User: I'm looking at the face of DivK, a polar-differentiation response regulator from Gammaproteobacteria, that a nanobody is meant to cover. It is mostly helix, with greasy side chains along the middle and basic ones on neighbouring strands. The chain may be one domain of the protein. Here are the two sequences, each numbered straight through from its first residue.
Target, DivK: MYRKPWKRHYLSPGETAEILKVTPASLRGWTRKGILRAETTRGGHRRFPVSEVIRLARIKGLDVESSLLMSFRLLIIDSDIESCMALQKSLSSFAGVSKVRVAHDGFTAGCLVTQFHPDVILLDLNVPGIDSAQICSFIKRDHQTKFIRVIAMCRNCSKKLQKQIVNLGAEVCFSKPLPLNSLKQALGLEDLDD
Starting nanobody: EVQLVESGGGLVQPGGSLRLSCAASGRTIGSYTMGWYRQAPGKGRELVAGILGFSDITGYADSVKGRFTISRDNAKNTLYLQMNSLRPEDTAVYYCAFLYYDEDDESGEVPYYWGQGTLVTVSS

Backbone model:
Amino acid sequence: MYRKPWKRHYLSPGETAEILKVTPASLRGWTRKGILRAETTRGGHRRFPVSEVIRLARIKGLDVESSLLMSFRLLIIDSDIESCMALQKSLSSFAGVSKVRVAHDGFTAGCLVTQFHPDVILLDLNVPGIDSAQICSFIKRDHQTKFIRVIAMCRNCSKKLQKQIVNLGAEVCFSKPLPLNSLKQALGLEDLDD
Amino acid sequence: EVQLVESGGGLVQPGGSLRLSCAASGRTIGSYTMGWYRQAPGKGRELVAGILGFSDITGYADSVKGRFTISRDNAKNTLYLQMNSLRPEDTAVYYCAFLYYDEDDESGEVPYYWGQGTLVTVSS
């Protein structure tokens, strides 16, 4: 399935400070003074529109580094701790992936959806205590999270389950163990290695 | 420095009700993911009920669905657990927890911040 190239909409405070070559304290001061516009998520964390960061970087005469603007933050939601550690390590080595975080239960996942600012979620369908369909549906319907890409995974994926989760907004559902080359292709990262 | 203080535990007969409270200080709780956990003697802590900070979506362990209700009152900075139709297997120390993510912590761990717990005993 062909997918359009994906771009980032928001940056975290840390990413913004790095691009603008400032301390977090200066960044907070600029936001208070109206020099740089920020938004606050429902979780109380600041995020910065990419257009605002680029605008201010250009005013300051800074070269805008496109790797951070074109790389993404990845959240793995999966209760299998050891396999998640291995997957996190593998994904952290991909060109085009800037940060990888893991949630092993629904509460950690709920925290990280808003506070980690993920661009992509790898969602295991068999996490105890999580209704994966409900989480996927909420993410894709909510104004603040609908731009987050969702890629599902499961060990025993029936075709019916795969169709169900895709109908709720997931891009694709992979059978575990994840085929890393196919995952790279789904993420749009195969060209970055060249 | 967040402090969480649970209250409302006690001895109750099977079929009875209790309401647990978790008063928070040091931070406003209204946007955080929070939950109630319990620990029976000789067992690990298990999630009972939670409320997600970004949406107020609630979730429950299967063993308590339909009997327990989690809620919060942002004006009082307090999380609640209404427990109905209590059973002997609900006997445990109940803990309030909230989750905080620190972007600057390179480990990426999301530590739990716990209260001291309140004992619930369900016996005839």
């Amino acid at each position: 399935m062909y997918r359009k190239p994906w771009k980032r909409h928001y940056l975290s405070p840390g990413e913004t400070a790095e691009i603008l070559k400032v301390t977090p304290a200066s960044l907070r001061g600029w936001t208070r003074k109206g020099i740089l516009r920020a938004e606050t998520t429902r979780g109380g964390h600041r995020r910065f529109p990419v257009s605002e960061v680029i605008r201010l970087a250009r005013i300051k005469g800074l070269d805008v580094e496109s790797s951070l603007l074109m790389s993404f933050r990845l959240l793995i939601i999966d209760s299998d701790i050891e396999s998640c550690m291995a997957l996190q390590k593998s994904l952290s080595s991909f060109a085009g992936v800037s940060k990888v975080r893991v949630a092993h239960d629904g509460f950690t996942a709920g925290c990280l959806v808003t506070q980690f600012h993920p661009d992509v979620i790898l969602l295991d369908l068999n996490v105890p205590g999580i209704d994966s369909a409900q989480i996927c549906s909420f993410i894709k319907r909510d104004h603040q999270t609908k731009f987050i890409r969702v890629i599902a995974m499961c060990r025993n994926c029936s075709k019916k389950l795969q169709k169900q989760i895709v109908n709720l907004g997931a891009e694709v559902c992979f059978s575990k163990p994840l085929p890393l080359n196919s995952l790279k292709q789904a993420l749009g990262l195969e060209d970055l290695d060249d | 420095e967040v402090q969480l203080v649970e209250s409302g535990g006690g001895l109750v007969q099977p079929g009875g009700s209790l309401r647990l409270s978790c008063a928070a200080s040091g931070r406003t709780i209204g946007s955080y993911t929070m939950g109630w956990y319990r620990q029976a003697p000789g067992k690990g802590r298990e999630l009972v009920a939670g409320i997600l900070g970004f949406s107020d979506i609630t979730g429950y362990a299967d063993s308590v669905k339909g009997r327990f209700t989690i809620s919060r009152d942002n004006a009082k900075n307090t999380l609640y657990l209404q427990m109905n139709s209590l059973r002997p297997e609900d006997t445990a120390v109940y803990y309030c927890a909230f989750l905080y993510y620190d972007e600057d912590d390179e480990s990426g761990e999301v530590p739990y911040y716990w209260g001291q717990g309140t004992l619930v005993t369900v016996s005839s």
How does the starting binder sit there?

Expert: First, a caution: every structure and binding outcome here comes from a structure prediction model, not from a measurement. In the modelled complex, the target's Phe107 is the hub. The binder's Thr33, Leu52 and Leu99 lie against it, as do framework residues Tyr37 and Leu47. Phe54 in CDR2 reaches the target's Gly110, Val113, Thr114 and Phe138. In CDR3, Glu103 forms salt bridges with the target's Arg73 and Lys99. This design is our first reference.

User: Start with CDR3. The binder's Tyr101 hydrogen-bonds to the target's Arg101, lies against Leu112, Gln115 and Phe116, and its backbone hydrogen-bonds to Gln115. Would p.Tyr101Arg hurt how this binder sticks to the target?

Expert: Yes, it's predicted to hurt, and by a lot, so the reference stays. The model no longer settles on a reliable placement, so there are no new contacts to read. A likely reason is charge: the new arginine would sit near the target's own Arg101, and it gives up the aromatic ring.

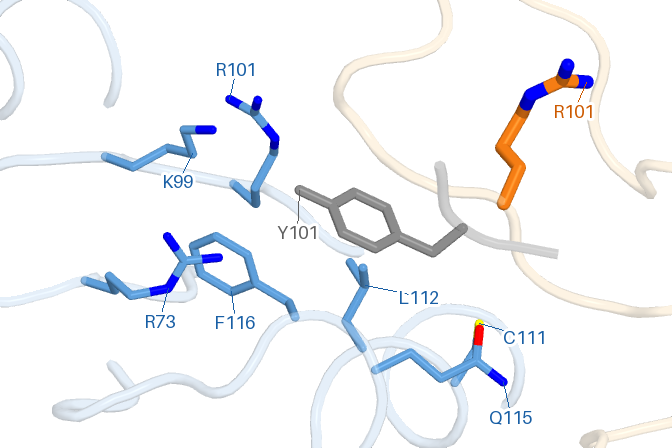
Close-up of p.Tyr101Arg laid onto the earlier pose, with the old side chain gray, the new one orange and target residues such as Arg101, Gln115 and Phe116 blue. The close-ups each come from a single predicted structure, whose polar contacts are dashed; a bond that most other predictions lack is treated as absent in the text.

User: Now the end of CDR2, where Gly59 has no steady contact with the target. Could you check whether p.Gly59Ile gives the target a stronger partner than the reference?

Expert: Yes, a stronger partner, by the prediction. This mutant becomes the new reference. Ile59 now rests against the target's Phe107, and the binder's Ala97 touches that ring too. Glycine has no side chain to offer, so the gain probably comes from added greasy contact.

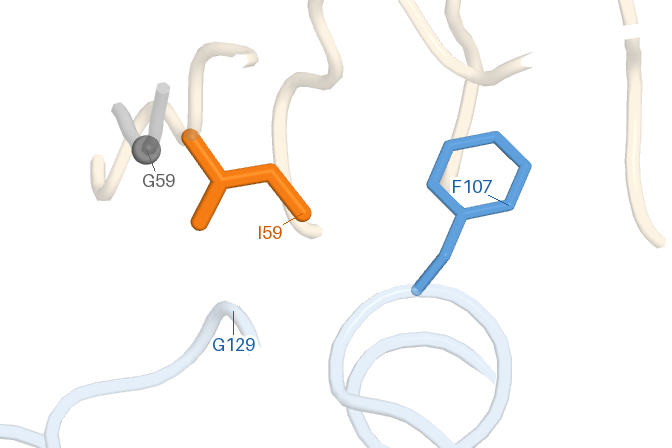
Close-up of p.Gly59Ile, with the target's Phe107 and Gly129.

User: Next, a double mutant: p.Gly53Leu in CDR2 with p.Leu99Phe in CDR3. Gly53 only grazes the target's Arg42, Gly110 and Thr114, while Leu99 lies against Phe107 and Cys111. Claim: this mutant and the reference bind the target about equally. True or false?

Expert: False; the mutant is predicted to bind worse, and the reference is unchanged. Leu53 gains contact with the target's Gly110, and Phe99 keeps its old contacts while its backbone adds a hydrogen bond to Gln115. But the binder's Leu52 and Phe54 both lose Gly110, and Phe54 also loses Val113. Added bulk may be crowding these neighbours, though the pair can't tell us which swap is to blame.

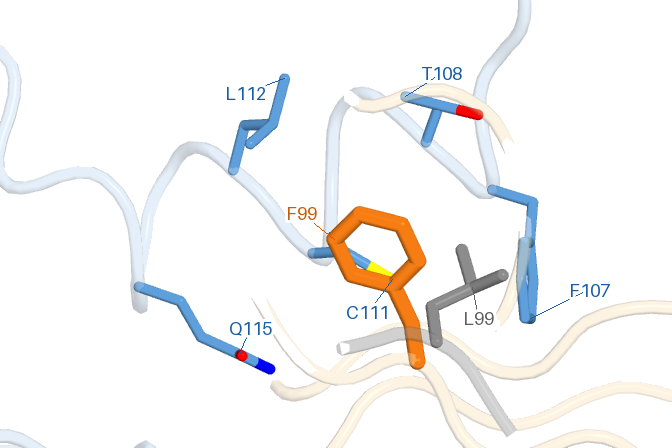
Close-up of p.Leu99Phe from the double mutant, with the target's Phe107, Cys111 and Gln115.

User: Another pair: p.Ser31Asp in CDR1 and p.Tyr101Phe in CDR3. In the current reference Ser31 merely brushes the target's Gly43 and Gly44, and Tyr101 has the contacts we discussed. Would these swaps together hurt binding?

Expert: No, likely no real effect, so the reference stands. Asp31 now touches the target's Arg42. Phe101 loses the side-chain hydrogen bond to the target's Arg101 but still lies against that residue, Leu112, Gln115 and Phe116, and keeps the backbone bond to Gln115. The ring may matter more than the hydroxyl, but a small loss at one position could be hiding a small gain at the other.

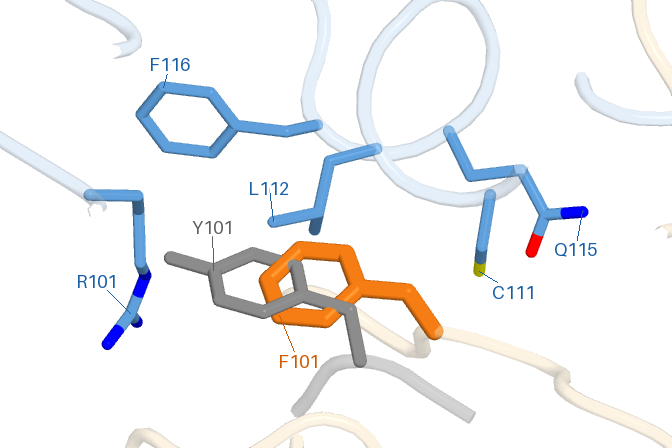
Close-up of p.Tyr101Phe from the double mutant, with the target's Arg101, Leu112, Gln115 and Phe116.

User: Then p.Asp56Glu in CDR2 with p.Tyr112Phe in CDR3. Asp56 has no steady contact, and Tyr112 lies against the target's Phe107. Does this mutant make a stronger partner than the reference?

Expert: No, an equivalent one, as modelled, and the reference is kept. Glu56 still has no steady contact, and Phe112 still rests against Phe107. That fits a position where the aromatic ring does the work and the hydroxyl adds little.

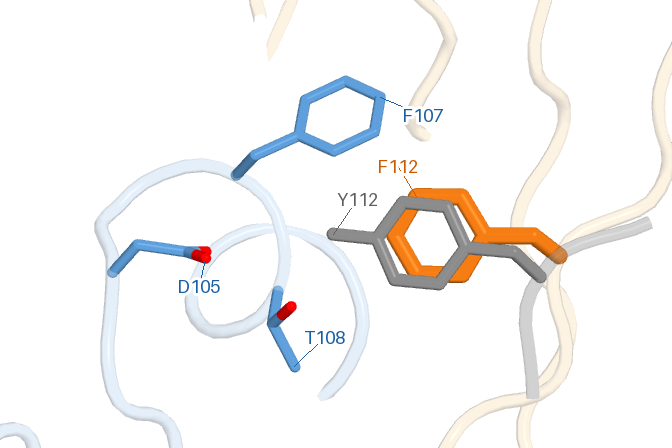
Close-up of p.Tyr112Phe from the double mutant, with the target's Phe107 and Thr108.

User: Back to CDR1, where Ser31 still only brushes Gly43 and Gly44. Claim: the p.Ser31Arg mutant and the reference bind the target about equally. True or false?

Expert: True, about equally, according to the model, so the reference doesn't change. Arg31 forms a salt bridge with the target's Asp142, as opposite charges can, while the binder's Ala97 loses its touch on Phe107. The new charge pair brings no predicted gain, and the contacts don't settle why.

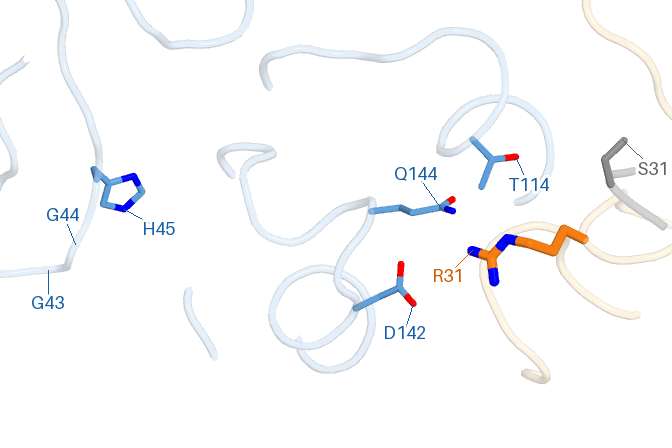
Close-up of p.Ser31Arg, with the target's Asp142, Gly43 and Gly44.

User: Also in CDR1, Thr33 lies against the target's Phe107 and Cys111, and its side chain hydrogen-bonds to the backbone of Gly110 and Cys111. Would p.Thr33Tyr hurt?

Expert: Yes, it's predicted to hurt badly, and the reference holds. Tyr33 actually touches more of the target: Phe107, Gly110, Cys111 and Thr114, with hydrogen bonds to Thr114 and to the backbone of Gly110. Its neighbours pay, though. The binder's Tyr32 loses Gln115, Leu52 loses Gly110 and Phe54 loses Ile135. The likely problem is size, with a large ring where a small side chain fits.

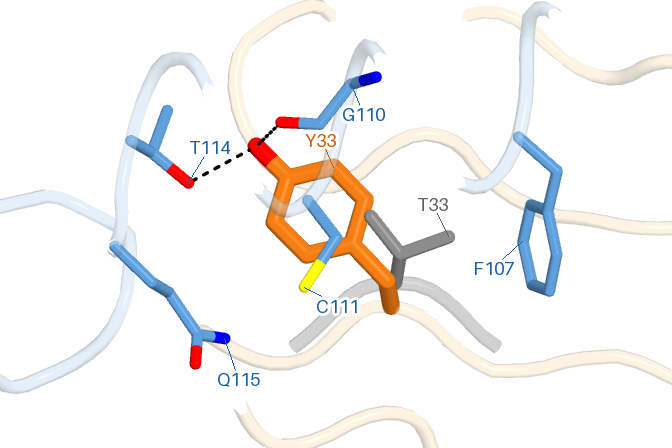
Close-up of p.Thr33Tyr, with the target's Phe107, Gly110, Cys111 and Thr114.

User: A pair again: p.Ile57Leu in CDR2 and p.Tyr100Leu in CDR3. Ile57 lies against the target's Gln134 and Phe138, and Tyr100 just skims Cys111 and Gln115. Is this mutant a stronger partner than the reference?

Expert: Yes, a stronger one, the model predicts, and both swaps carry forward into the new reference. Leu57 keeps its contacts and adds the target's Ile135; Leu100 skims the same two residues as before. Elsewhere, the binder's Ser55 gains hydrogen bonds to Asp142 through both backbone and side chain, and the backbone of Leu99 bonds to Gln115. The extra greasy contact at position 57 may help, but the two swaps are never separated.

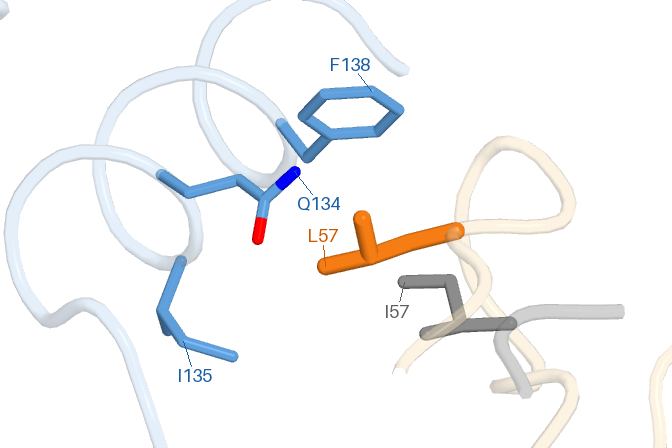
Close-up of p.Ile57Leu from the double mutant, with the target's Gln134, Ile135 and Phe138.

User: On that new reference, take p.Gly53Arg with p.Ile59Leu, both in CDR2. Gly53 grazes the target's Gly110 and Thr114, and Ile59 lies against Phe107. Claim: the mutant and the reference bind about equally. True or false?

Expert: False; the mutant is predicted to bind far worse, and the reference is retained. Arg53 lies against the target's Thr114, while Leu59 moves off Phe107 and onto Gly106. The binder's Ser55 loses both hydrogen bonds to Asp142, and Phe54 loses Ile139. A long, charged side chain replacing glycine may disturb the loop, but the loss at 59 could matter just as much.

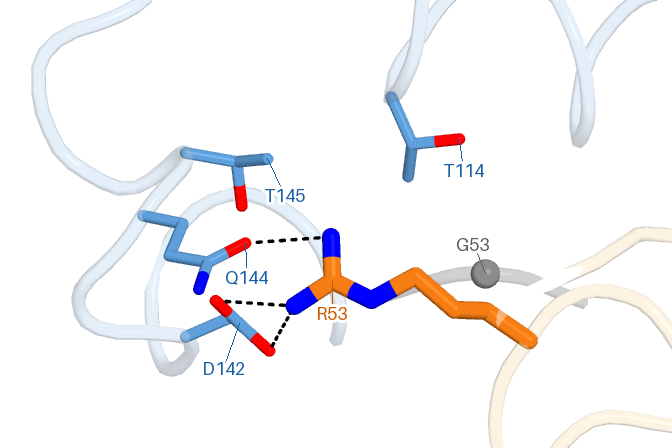
Close-up of p.Gly53Arg from the double mutant, with the target's Thr114 and Asp142.

User: Now p.Leu99Phe by itself. In this reference, Leu99 lies against the target's Phe107, Thr108 and Cys111, with its backbone bonded to Gln115. Would the swap hurt?

Expert: Yes, and the predicted loss is large, so leucine stays in the reference. Phe99 keeps Phe107, Cys111 and the backbone bond, but loses Thr108. The binder's Ser55 also loses its hydrogen bonds to Asp142, and Ala97 its contact with Phe107. Here the swap is isolated: the bulkier ring probably fits this spot less well than leucine.

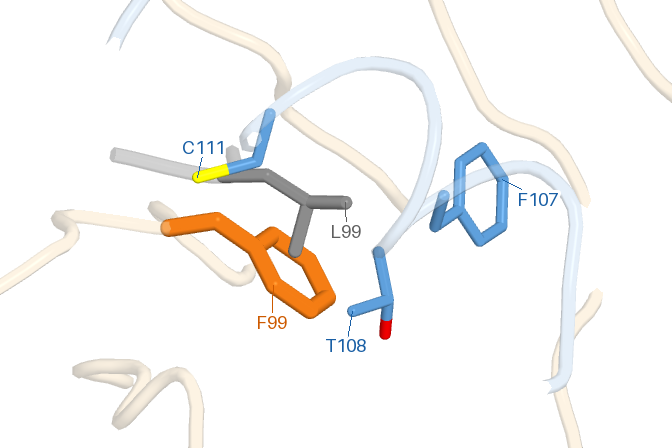
Close-up of p.Leu99Phe as a single swap, with the target's Phe107, Thr108 and Cys111.

User: Further along CDR3, Asp102 has no steady contact with the target. Does p.Asp102Asn give a stronger partner than the reference?

Expert: No, an equivalent one, by the prediction, and the reference remains. Asn102 makes no steady contact either. The swap removes a negative charge while keeping a similar size, and at a position off the interface that seems to matter little.

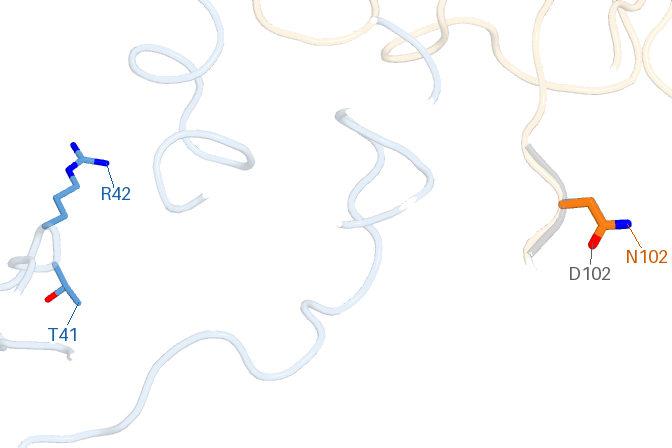
Close-up of p.Asp102Asn, with the target's Thr41 and Arg42 nearby.

User: Two residues on, Asp104 also lacks a steady contact. Claim: the p.Asp104Leu mutant and the reference bind about equally. True or false?

Expert: False; the mutant is predicted to bind worse, and the reference stays put. Leu104 touches nothing steadily, but the binder's Glu103 loses its salt bridge and packing with the target's Lys99, and the backbone of Ser55 loses its bond to Asp142. Trading a charged side chain for a greasy one may unsettle Glu103 next door.

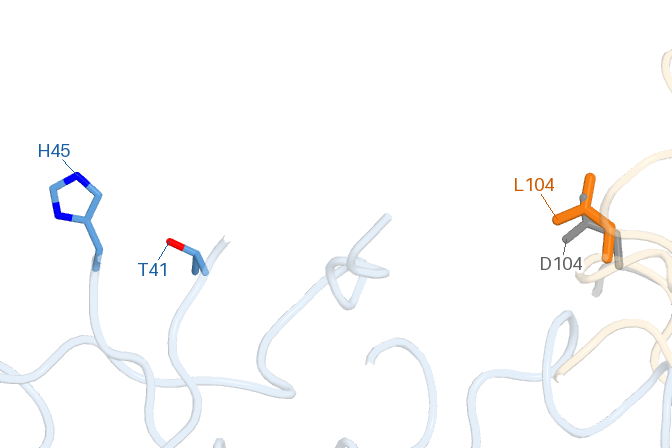
Close-up of p.Asp104Leu, with the target's Thr41 and His45 nearby.

User: Near the end of CDR3, Pro111 has no steady contact. Would p.Pro111Tyr hurt how the binder sticks?

Expert: No, it should help, actually, so this mutant becomes the new reference. Yet Tyr111 makes no steady contact with the target, and the binder's Ala97 even loses its touch on Phe107. The contacts don't explain the predicted gain.

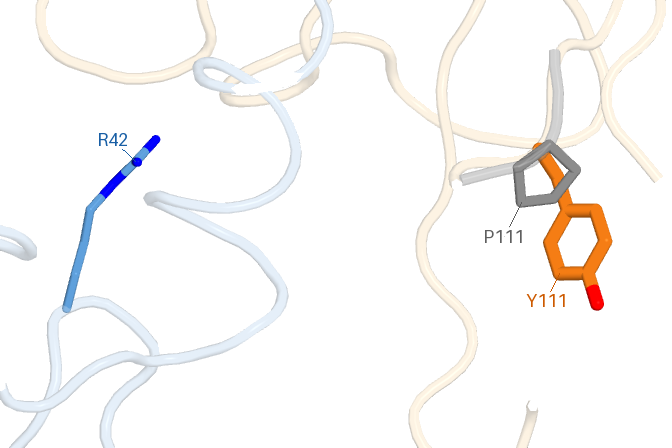
Close-up of p.Pro111Tyr, with the target's Arg42 nearby.

User: Return to position 59, where Ile59 rests against the target's Phe107. Is p.Ile59His a stronger partner than the reference?

Expert: No, a weaker one, the model says, and isoleucine is kept. His59 leaves Phe107 and only skims the target's Gly129. The binder's Thr33 loses its hydrogen bond to the backbone of Gly110, and Phe54 loses Ile135 and Asp142. A more polar side chain probably suits this greasy spot less.

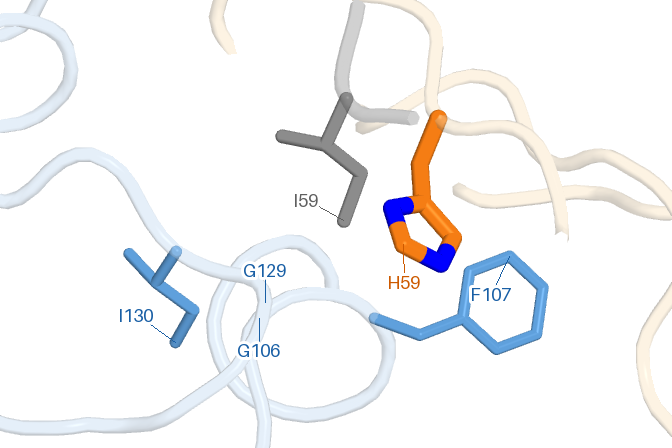
Close-up of p.Ile59His, with the target's Phe107 and Gly129.

User: In the same loop, Leu52 lies against the target's Phe107 and Gly110. Claim: the p.Leu52Val mutant and the reference bind about equally. True or false?

Expert: False; the mutant is predicted to bind worse, so the reference is unaltered. Val52 keeps Gly110 but loses Phe107. The binder's Phe54 also loses Gly110 and Val113, and Thr33 its bond to the backbone of Gly110. Valine is shorter, which probably leaves Phe107 less well covered.

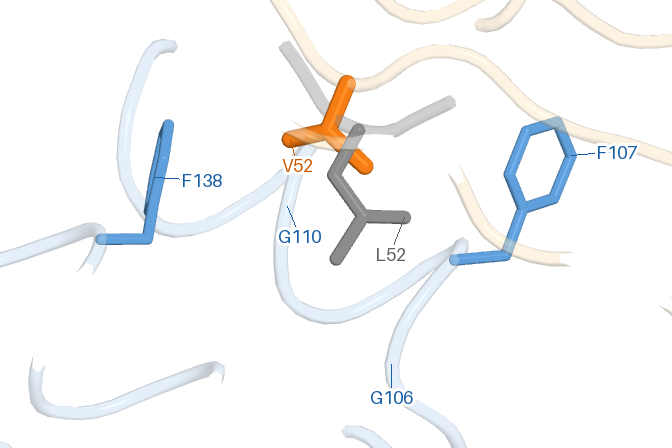
Close-up of p.Leu52Val, with the target's Phe107 and Gly110.

User: At the start of CDR2, Gly50 just grazes the target's Phe107. Would p.Gly50Phe hurt?

Expert: Yes, it's predicted to hurt severely, and glycine stays. Phe50 lies against the target's Gly106 and Phe107, but the whole pose shifts. The binder's Leu52 loses Phe107, and Phe54 loses Ile135 and Asp142. A large ring probably needs room that this tight spot lacks.

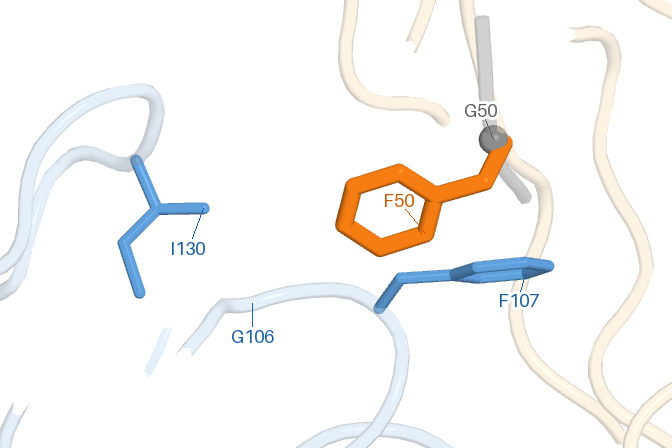
Close-up of p.Gly50Phe, with the target's Gly106 and Phe107.

User: So which design is the overall best?

Expert: It is the current reference, which carries p.Gly59Ile, p.Ile57Leu, p.Tyr100Leu and p.Pro111Tyr. It is predicted to bind far better than the starting nanobody, in a pose the model is confident about.
Final nanobody: EVQLVESGGGLVQPGGSLRLSCAASGRTIGSYTMGWYRQAPGKGRELVAGILGFSDLTIYADSVKGRFTISRDNAKNTLYLQMNSLRPEDTAVYYCAFLLYDEDDESGEVYYYWGQGTLVTVSS

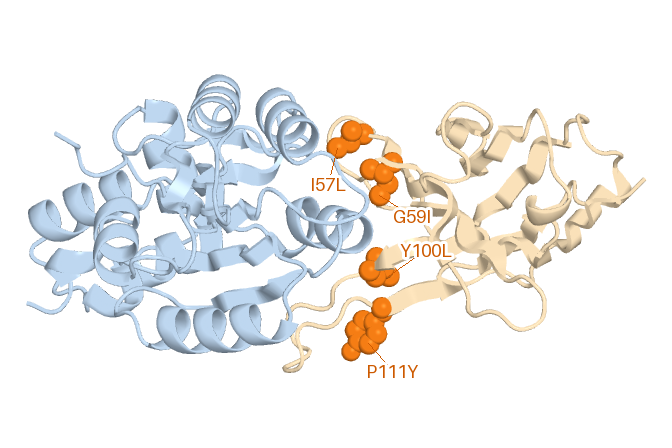
The whole final complex, target pale blue and binder pale orange, with the side chains that differ from the start as orange spheres.

User: What does this target want from a binder?

Expert: The predictions favor close, greasy cover over the target's Phe107 and the helix around it. Leucine suits positions 52 and 99, where valine and phenylalanine respectively do worse. Position 59 favors isoleucine over glycine or histidine; leucine there fares badly too, but only alongside Arg53. Leu57 looks useful, though it arrives together with Leu100.

Small residues matter where space is tight. Thr33 and Gly50 shouldn't become large aromatics, and Gly53 is probably best left alone, though both of its swaps come in pairs. In CDR3, position 101 wants an aromatic ring and not arginine; phenylalanine seems tolerated, again in a pair. An aromatic also serves at 112. Glu103 answers the target's basic Arg73 and Lys99, so an acid is the sensible choice there, though no swap tests it, and a greasy residue beside it at 104 is best avoided. Phe54 makes broad contact and is likewise untested.

Positions 31 and 102 look forgiving, and Tyr111 is favored for reasons the contacts don't show. The broader lesson is that a swap can add contacts of its own and still be predicted to lose, if it costs its neighbours theirs.